# Shaping a minibinder for AseR

The target is the HTH-type transcriptional repressor AseR from Anaerohalosphaera lusitana.

Target sequence: MLRALGDEGRVRVVLALAEHGELCACQIVELVGLAGSTVSKHLSVLKNAGLVERRKKGRWIHYSFSCGEYGSIVMGYLKHWLDEDEQIVADREKMNEILREDPEIVCRRQKRN

Starting binder: QSFELDIGKKHFSLSTVAEKWARFLEALIELRKKVKSGELTEDEAKDRVDNLMKKIDEELVNE

Co-folded model of the target and the binder:
């Protein structure tokens, strides 16, 4: 039941993508601090649910929040519900730091080439 | 009738939302299967998502 243990991680991932639109997989791993395979599983579940899309951009995999039929509905509720949650506030601050670096540098540091 | 006033400034912890989120994701995956099979249109699926989010919000507010 890794799904039950990882439910918070999936919410953190989808909210980060909703707020920034598109992120490389490496930036997502850096944000949540989980094993890369765990993050990959979260993204796969979110993709199957239609909330994220996967794109290869050059050498690196990027994920974007789906702006489709119900993505904005879901985003509106999640943002409102979690606006003051301590972990989400911390994630926003950490993402600001992560975004100061070129995504390629973040990805090379994680050695996911 | 007013989404802003009804859900107001109510906020919830990540753990509380994540519990509802797991069940929501399961429902969403099933809705996508029905859209892909032609059992539902995209508009019908959108309506179901909207109703599901409203129901979850009501559950959170009343808990």
């Amino acid at each position: 039941m890794l799904r039950a243990l990882g439910d918070e991680g999936r919410v953190r991932v989808v909210l980060a993508l909703a707020e920034h639109g598109e992120l490389c997989a490496c930036q997502i791993v850096e944000l949540v601090g989980l094993a890369g395979s765990t993050v990959s599983k979260h993204l796969s579940v979110l993709k199957n649910a239609g909330l994220v899309e996967r794109r290869k951009k050059g050498r690196w995999i990027h994920y974007s929040f789906s702006c489709g039929e119900y993505g904005s509905i879901v985003m509106g509720y999640l943002k409102h519900w979690l606006d003051e949650d301590e972990q989400i506030v911390a994630d926003r601050e950490k993402m600001n730091e992560i975004l100061r670096e070129d995504p390629e540098i973040v990805c090379r540091r994680q050695k996911r080439n | 009738q007013s989404f802003e006033l009804d859900i107001g400034k109510k906020h919830f912890s990540l753990s509380t939302v994540a519990e509802k989120w797991a069940r929501f994701l399961e429902a969403l995956i099933e809705l996508r299967k029905k859209v892909k099979s032609g059992e539902l249109t995209e508009d019908e699926a959108k309506d179901r998502v909207d109703n599901l989010m409203k129901k979850i919000d009501e559950e959170l507010v009343n808990e």

All structures here are computed, so every effect on binding is a prediction rather than a measurement.

## The first helix and its neighbors

Problem: What happens when the binder changes leucine 14 to tyrosine, leucine 25 to lysine, valine 49 to phenylalanine and aspartate 57 to isoleucine?

Solution: This candidate is predicted to destabilize the complex severely, so the start remains the running best. Binder Leu14 originally nestles among target residues including Val11 and Leu82. Tyrosine may crowd them, but the mutant cannot be placed reliably, leaving the cause open.

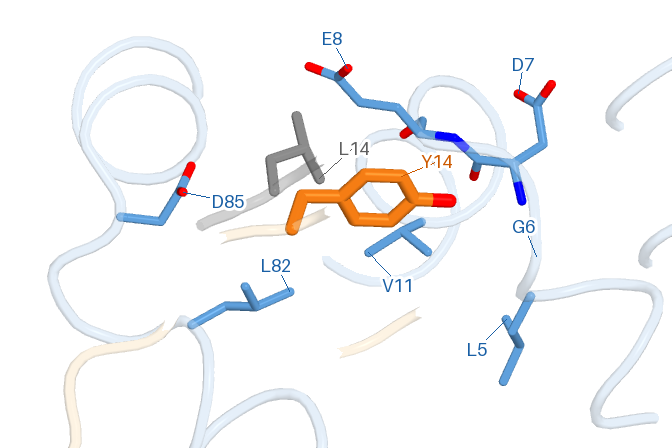
Leucine 14 to tyrosine near target Val11 and Leu82, with the old side chain gray, the new orange and target residues blue. The close-ups each come from a single predicted structure, whose polar contacts are dashed; some don't hold up in repeat predictions, and the text doesn't count them.

Problem: What about phenylalanine 12 to lysine, leucine 14 to alanine and glutamate 26 to glutamine?

Solution: The trio is predicted to be very harmful and is dropped. Binder Lys12 keeps a backbone hydrogen bond to target Trp81 but loses the packing, Ala14 no longer reaches target Val11 or Leu82, and Gln26 gives up a salt bridge to target Arg3. Any of these losses could matter.

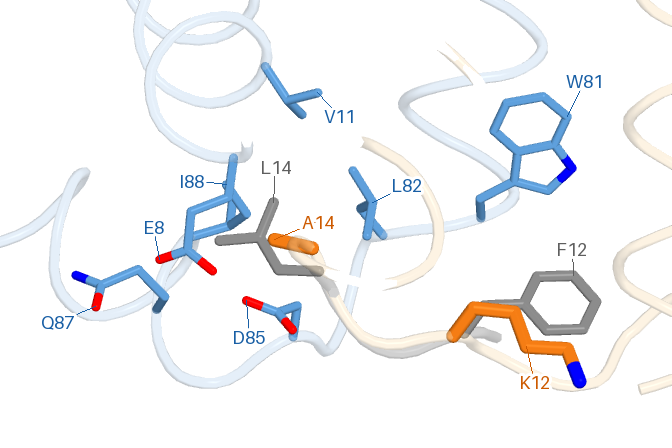
Leucine 14 to alanine and phenylalanine 12 to lysine, near target Val11, Trp81 and Leu82.

Problem: How do alanine 18 to leucine and valine 49 to aspartate fare?

Solution: They are predicted to destabilize the complex greatly, and neither stays. The binder shifts, with Leu18 trading target Asp7 for Gly6 and Asp49 leaving target Tyr70. Extra bulk at one site and charge at a nonpolar contact are both plausible causes.

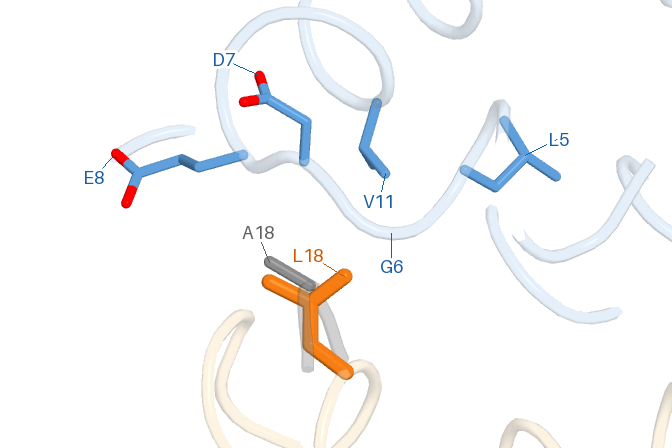
Alanine 18 to leucine beside target Gly6, Asp7 and Glu8.

Problem: What follows from phenylalanine 12 to tyrosine, arginine 32 to glutamine, glutamate 42 to alanine and isoleucine 56 to asparagine?

Solution: Predicted to be harmful, this set is discarded. Binder Tyr12 preserves the contacts with target Trp81, but Asn56 loses that ring. In a shifted pose, binder residue 32 swaps its hydrogen bond to target Asn48 for bonds to the Glu69 to Gly71 backbone, while binder Ala42 only grazes target Tyr70.

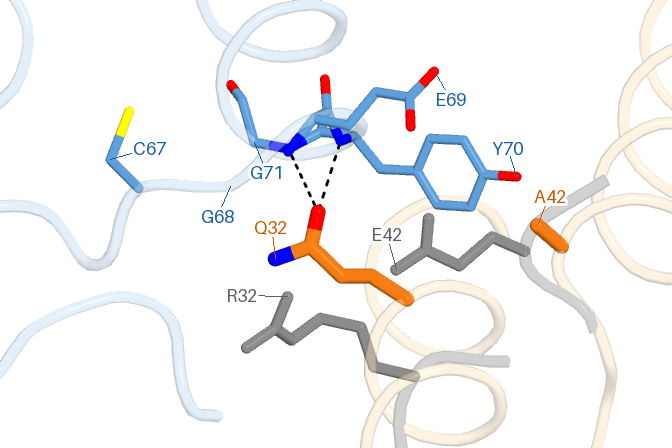
Arginine 32 to glutamine and glutamate 42 to alanine near target Glu69 and Tyr70, with the old binder overlaid on the new pose.

## The loop and the second helix

Problem: Do histidine 11 to asparagine and aspartate 57 to histidine make a difference?

Solution: The pair is predicted to be harmless but offers no gain, so the running best stands. Binder residue 11 moves its hydrogen bond from target His80 to Glu84, and binder His57 still bonds to target Trp81. Similar polar contacts seem to replace the old ones.

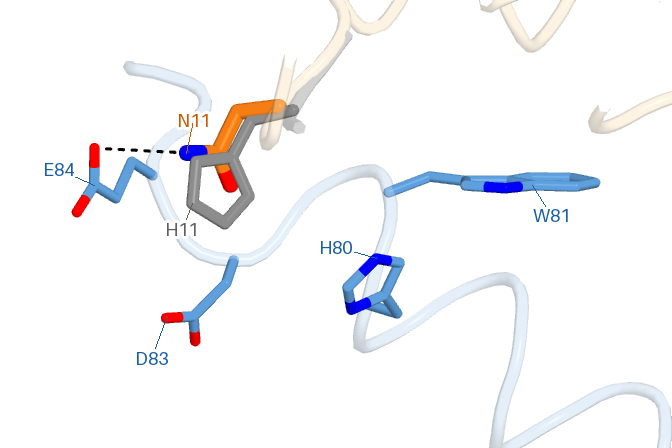
Histidine 11 to asparagine near target His80 and Glu84.

Problem: What comes of lysine 9 to tyrosine, alanine 22 to leucine and lysine 46 to serine?

Solution: The candidate is predicted to be very harmful and is set aside. Binder Tyr9 finds no lasting partner, and Ser46 loses target Glu69 and Ile73. Binder Leu22 meets target Leu5, but the pose moves and binder Trp21 leaves target Val11 and Val14, probably a poor trade.

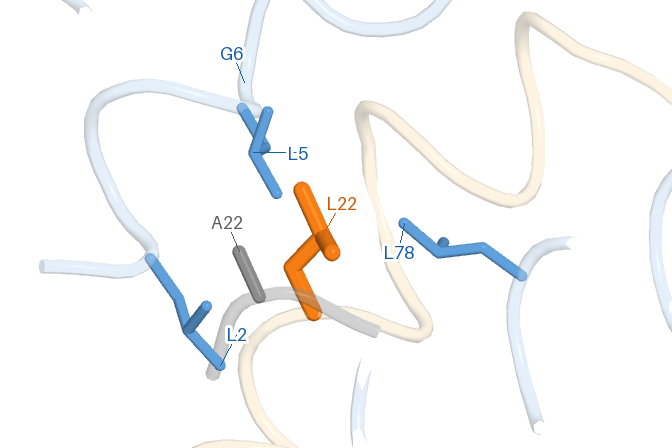
Alanine 22 to leucine near target Leu2 and Leu5, with the old binder overlaid on the new pose.

Problem: How about alanine 45 to methionine with aspartate 50 to leucine?

Solution: Together they are predicted to stabilize the complex, and both enter the running best. Where the old residues made little contact, binder Met45 now rests against target Tyr70 and binder Leu50 against target Ile73. Covering this hydrophobic patch likely helps, though the two contributions cannot be separated.

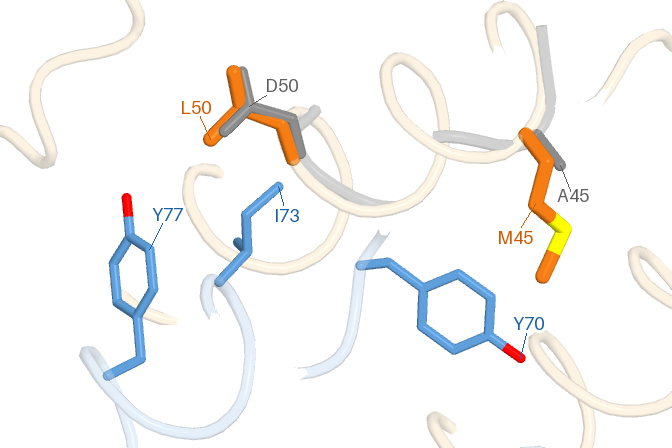
Aspartate 50 to leucine and alanine 45 to methionine, beside target Tyr70 and Ile73.

## The central patch and its rim

Problem: What do phenylalanine 3 to tyrosine, tryptophan 21 to phenylalanine and lysine 46 to arginine do?

Solution: These mutations are predicted to be helpful, and all carry forward. Binder Phe21 retains target Val11, Val14, Val74 and Leu78, losing Leu51. Binder Arg46 keeps lysine's partners, and Tyr3 has no stable contact. The smaller ring appears sufficient, but the contacts do not explain the gain.

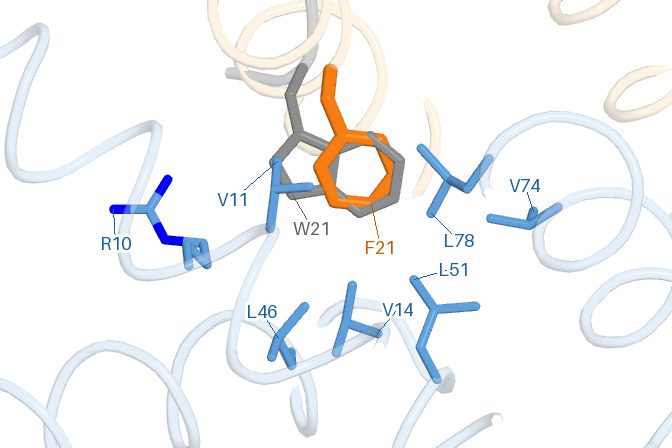
Tryptophan 21 to phenylalanine among target Val11, Val14, Val74 and Leu78.

Problem: Where do leucine 5 to proline and aspartate 57 to tyrosine lead?

Solution: The pair is predicted to destabilize the complex and is not kept. Binder residue 5 has no settled partner before or after. Binder Tyr57 still leans on target Trp81 but loses the hydrogen bond to it and the contact with target Tyr77, which may account for the decline.

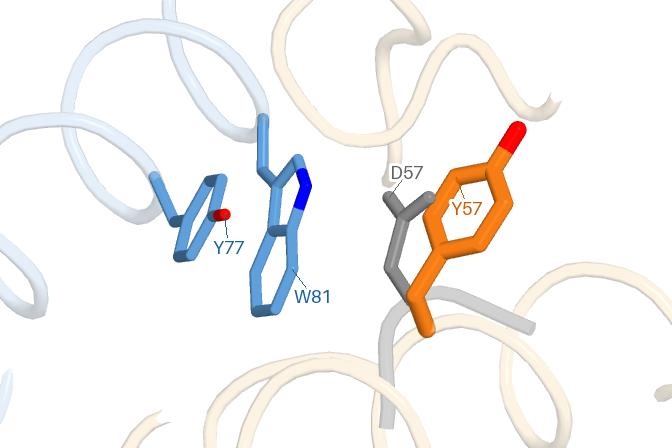
Aspartate 57 to tyrosine beside target Tyr77 and Trp81.

Problem: What is the effect of phenylalanine 21 to histidine, leucine 25 to phenylalanine and leucine 28 to alanine?

Solution: This combination is predicted to be very harmful, leaving the running best unchanged. The more polar binder His21 loses target Val11, Val14 and Val74, while binder Ala28 falls short of target Leu51 and Tyr70. Binder Phe25 adds target Val45 and Leu51, apparently too little compensation.

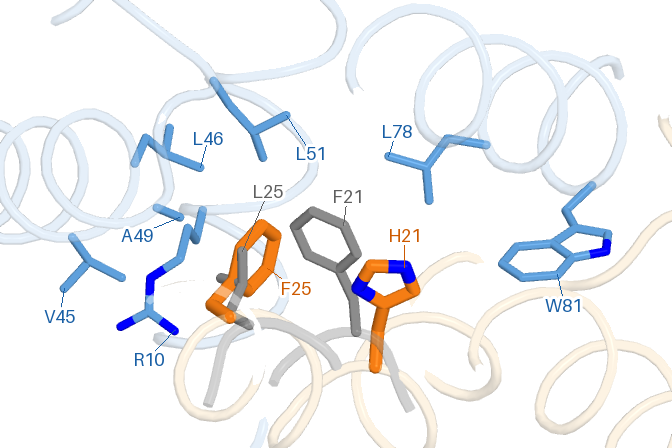
Leucine 25 to phenylalanine and phenylalanine 21 to histidine, near target Leu46, Leu51 and Leu78.

Problem: How does a candidate with glycine 8 to proline, lysine 10 to glutamine, histidine 11 to serine and aspartate 57 to asparagine compare?

Solution: It is predicted to be neutral and is not adopted. Binder residues 8 and 10 remain peripheral, and Ser11 bonds to target Glu84 instead of His80. Binder Asn57, like histidine earlier, preserves the hydrogen bond to target Trp81, suggesting that a negative charge is unnecessary there.

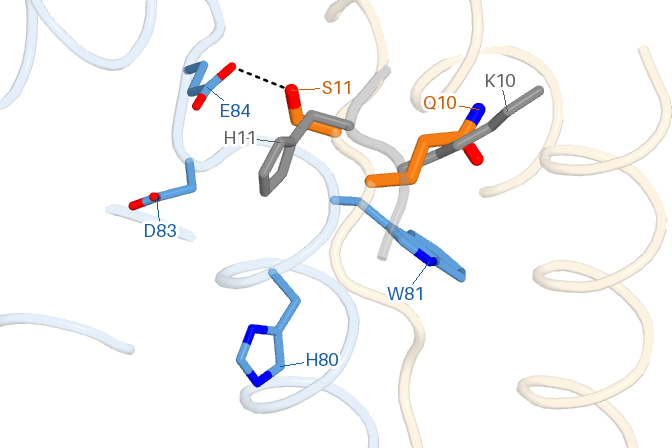
Histidine 11 to serine and lysine 10 to glutamine, near target His80 and Glu84.

Problem: What results from valine 17 to leucine, leucine 28 to glutamate, lysine 54 to glutamate and isoleucine 56 to leucine?

Solution: The set is predicted to destabilize the complex sharply and is rejected. As the pose shifts, binder Leu17 leaves target Trp81 and Leu82, and binder Glu28 leaves target Ala49, Leu51 and Tyr70. Binder residues 54 and 56 keep their neighbors. Charge at the largely nonpolar site of residue 28 is one suspect.

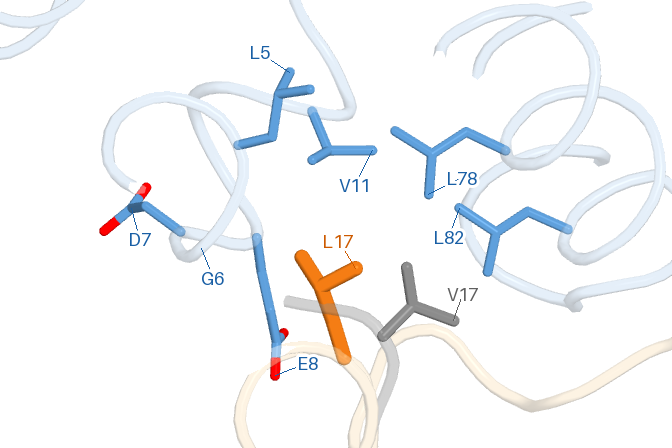
Valine 17 to leucine near target Gly6, Asp7 and Val11.

Problem: What about glycine 8 to proline with arginine 46 to glutamate?

Solution: Both together are predicted to be harmless, though neither is retained. Binder Pro8 just brushes target His80. Binder Glu46 still lies against target Glu69 and Ile73 despite the neighboring negative charge, so reach may matter more than charge here.

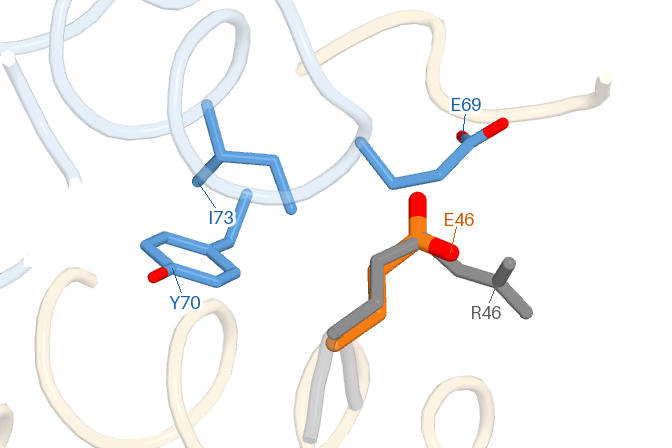
Arginine 46 to glutamate beside target Glu69 and Ile73.

Problem: How do phenylalanine 21 to leucine and arginine 46 to lysine perform?

Solution: They are predicted to be harmful, and the running best holds. Binder Lys46 touches the same residues as arginine, whereas Leu21 keeps only target Val11, losing Val14, Val74 and Leu78. Spanning this patch probably takes a large hydrophobic ring.

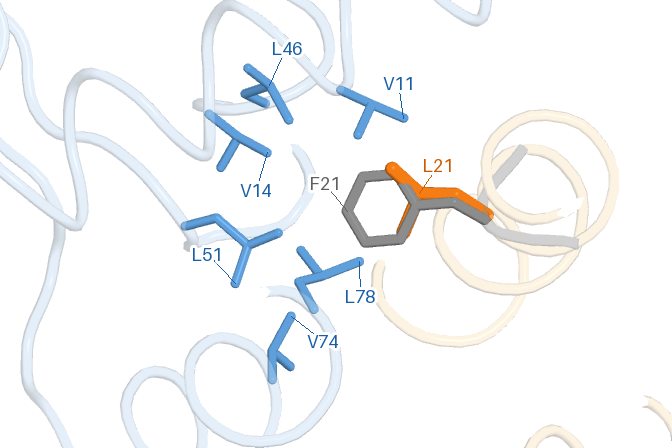
Phenylalanine 21 to leucine among target Val11, Val14, Val74 and Leu78.

## The N-terminal segment and the helix faces

Problem: What happens with serine 2 to phenylalanine, leucine 5 to proline, valine 17 to isoleucine and lysine 54 to aspartate?

Solution: This candidate is predicted to stabilize the complex and becomes the running best. The binder's previously unengaged tip settles onto AseR, with Phe2 against target Ala18, Phe65, Cys67, Met75 and Lys79, and binder Pro5 against target Gly76, Tyr77 and His80. Binder Ile17 keeps valine's partners, and Asp54 gains a hydrogen bond to target Tyr77. The added hydrophobic surface likely contributes. Pro5 made no such contacts earlier, so its role seems to depend on the accompanying mutations.

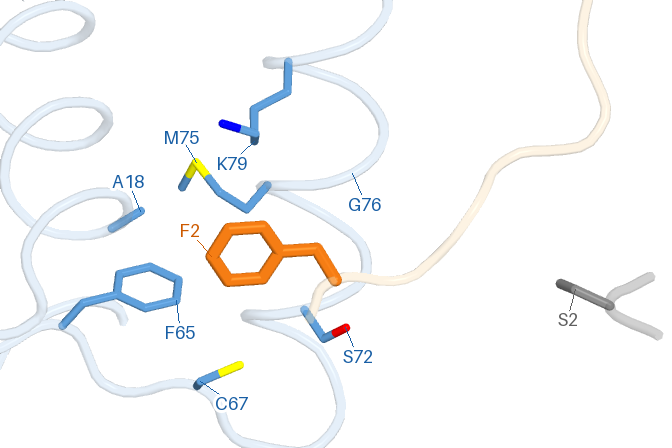
Serine 2 to phenylalanine near target Phe65, Cys67 and Met75, with the old binder overlaid on the new pose.

Problem: What do histidine 11 to serine and arginine 23 to glutamate bring?

Solution: Predicted stability is about the same, so neither carries forward. Binder Ser11 has only a glancing contact with target Asp83, where histidine packed, and binder residue 23 stays off the interface. Both positions appear tolerant.

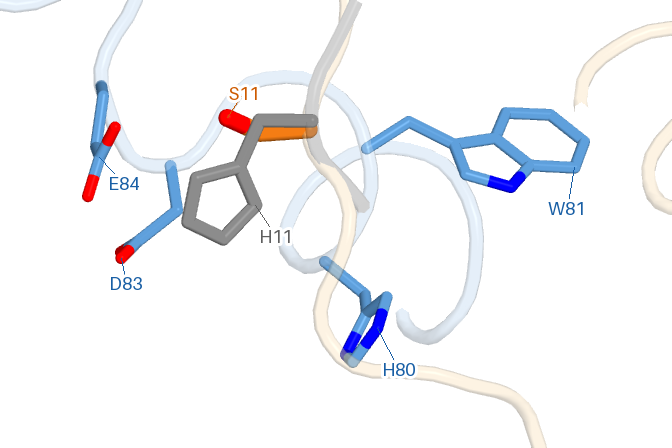
Histidine 11 to serine near target His80, Asp83 and Glu84.

Problem: How does the binder respond to lysine 10 to asparagine, leucine 28 to alanine and leucine 50 to proline?

Solution: The three are predicted to be very harmful and are dropped. Binder Asn10 remains marginal, but Ala28 loses target Ala49, Leu51 and Tyr70. Binder Pro50 still touches target Ile73, yet proline lacks a backbone hydrogen bond donor and may disturb the second helix.

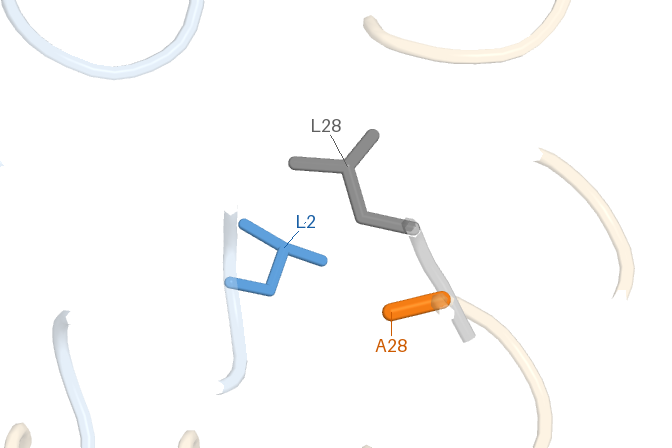
Leucine 28 to alanine near target Leu2, with the old binder overlaid on the new pose.

Problem: What follows from phenylalanine 2 to aspartate, tyrosine 3 to asparagine and aspartate 57 to phenylalanine?

Solution: These mutations are predicted to destabilize the complex greatly, and none is kept. Binder residues 2, 3 and 5 all lose their hold, plausibly because small polar side chains cannot replace the rings on a hydrophobic surface. Binder Phe57 also forfeits the hydrogen bond to target Trp81.

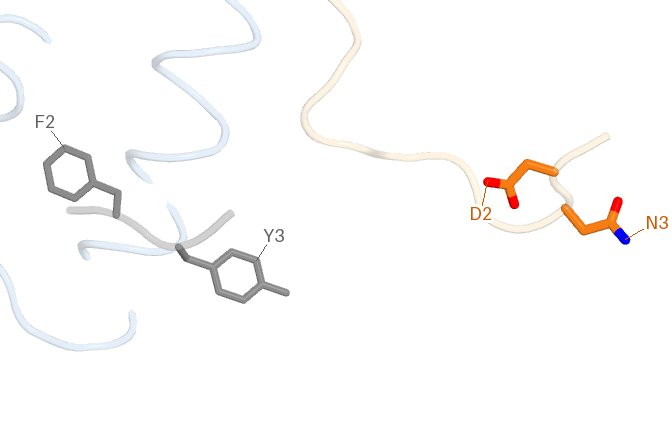
Phenylalanine 2 to aspartate and tyrosine 3 to asparagine, with the old binder overlaid on the new pose and no target residue close enough to draw.

## The whole interface

The overall best is the candidate that introduces binder Phe2. It carries Phe2, Tyr3, Pro5, Ile17, Phe21, Met45, Arg46, Leu50 and Asp54, and is predicted to form a far more stable complex than the start.

Final binder: QFYEPDIGKKHFSLSTIAEKFARFLEALIELRKKVKSGELTEDEMRDRVLNLMDKIDEELVNE

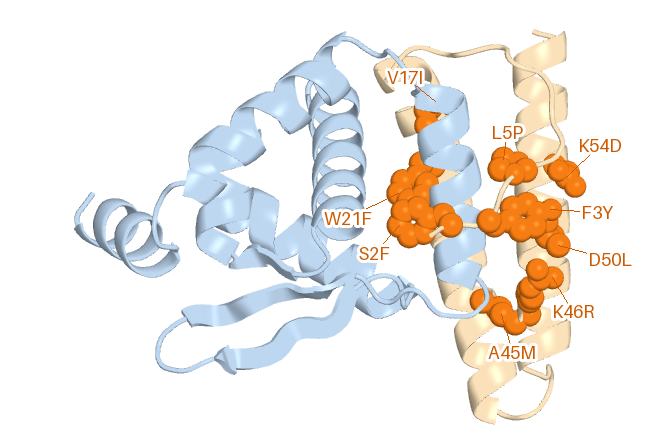
The final complex, with the target pale blue, the binder pale orange and side chains that differ from the start as orange spheres.

The predictions favor a hydrophobic face on the binder's first helix: leucine at 14 by target Val11 and Leu82, a nonpolar aromatic ring at 21 reaching target Val14, Val74 and Leu78, and leucine at 28 by target Leu51. They also favor binder Met45 and Leu50 over target Tyr70 and Ile73, and aromatic residues at binder positions 2 and 3. Around target Trp81, they prefer a ring at binder position 12 and a hydrogen-bonding aspartate, asparagine or histidine at 57.

Binder positions 11, 23 and 46 appear to accept varied polar residues, provided 46 stays long. Because mutations come in groups, individual lessons remain inferences, but the predictions argue against shrinking 14, 21 or 28, enlarging the alanines at 18 and 22, placing negative charge at 28 or 49, and putting proline within the second helix.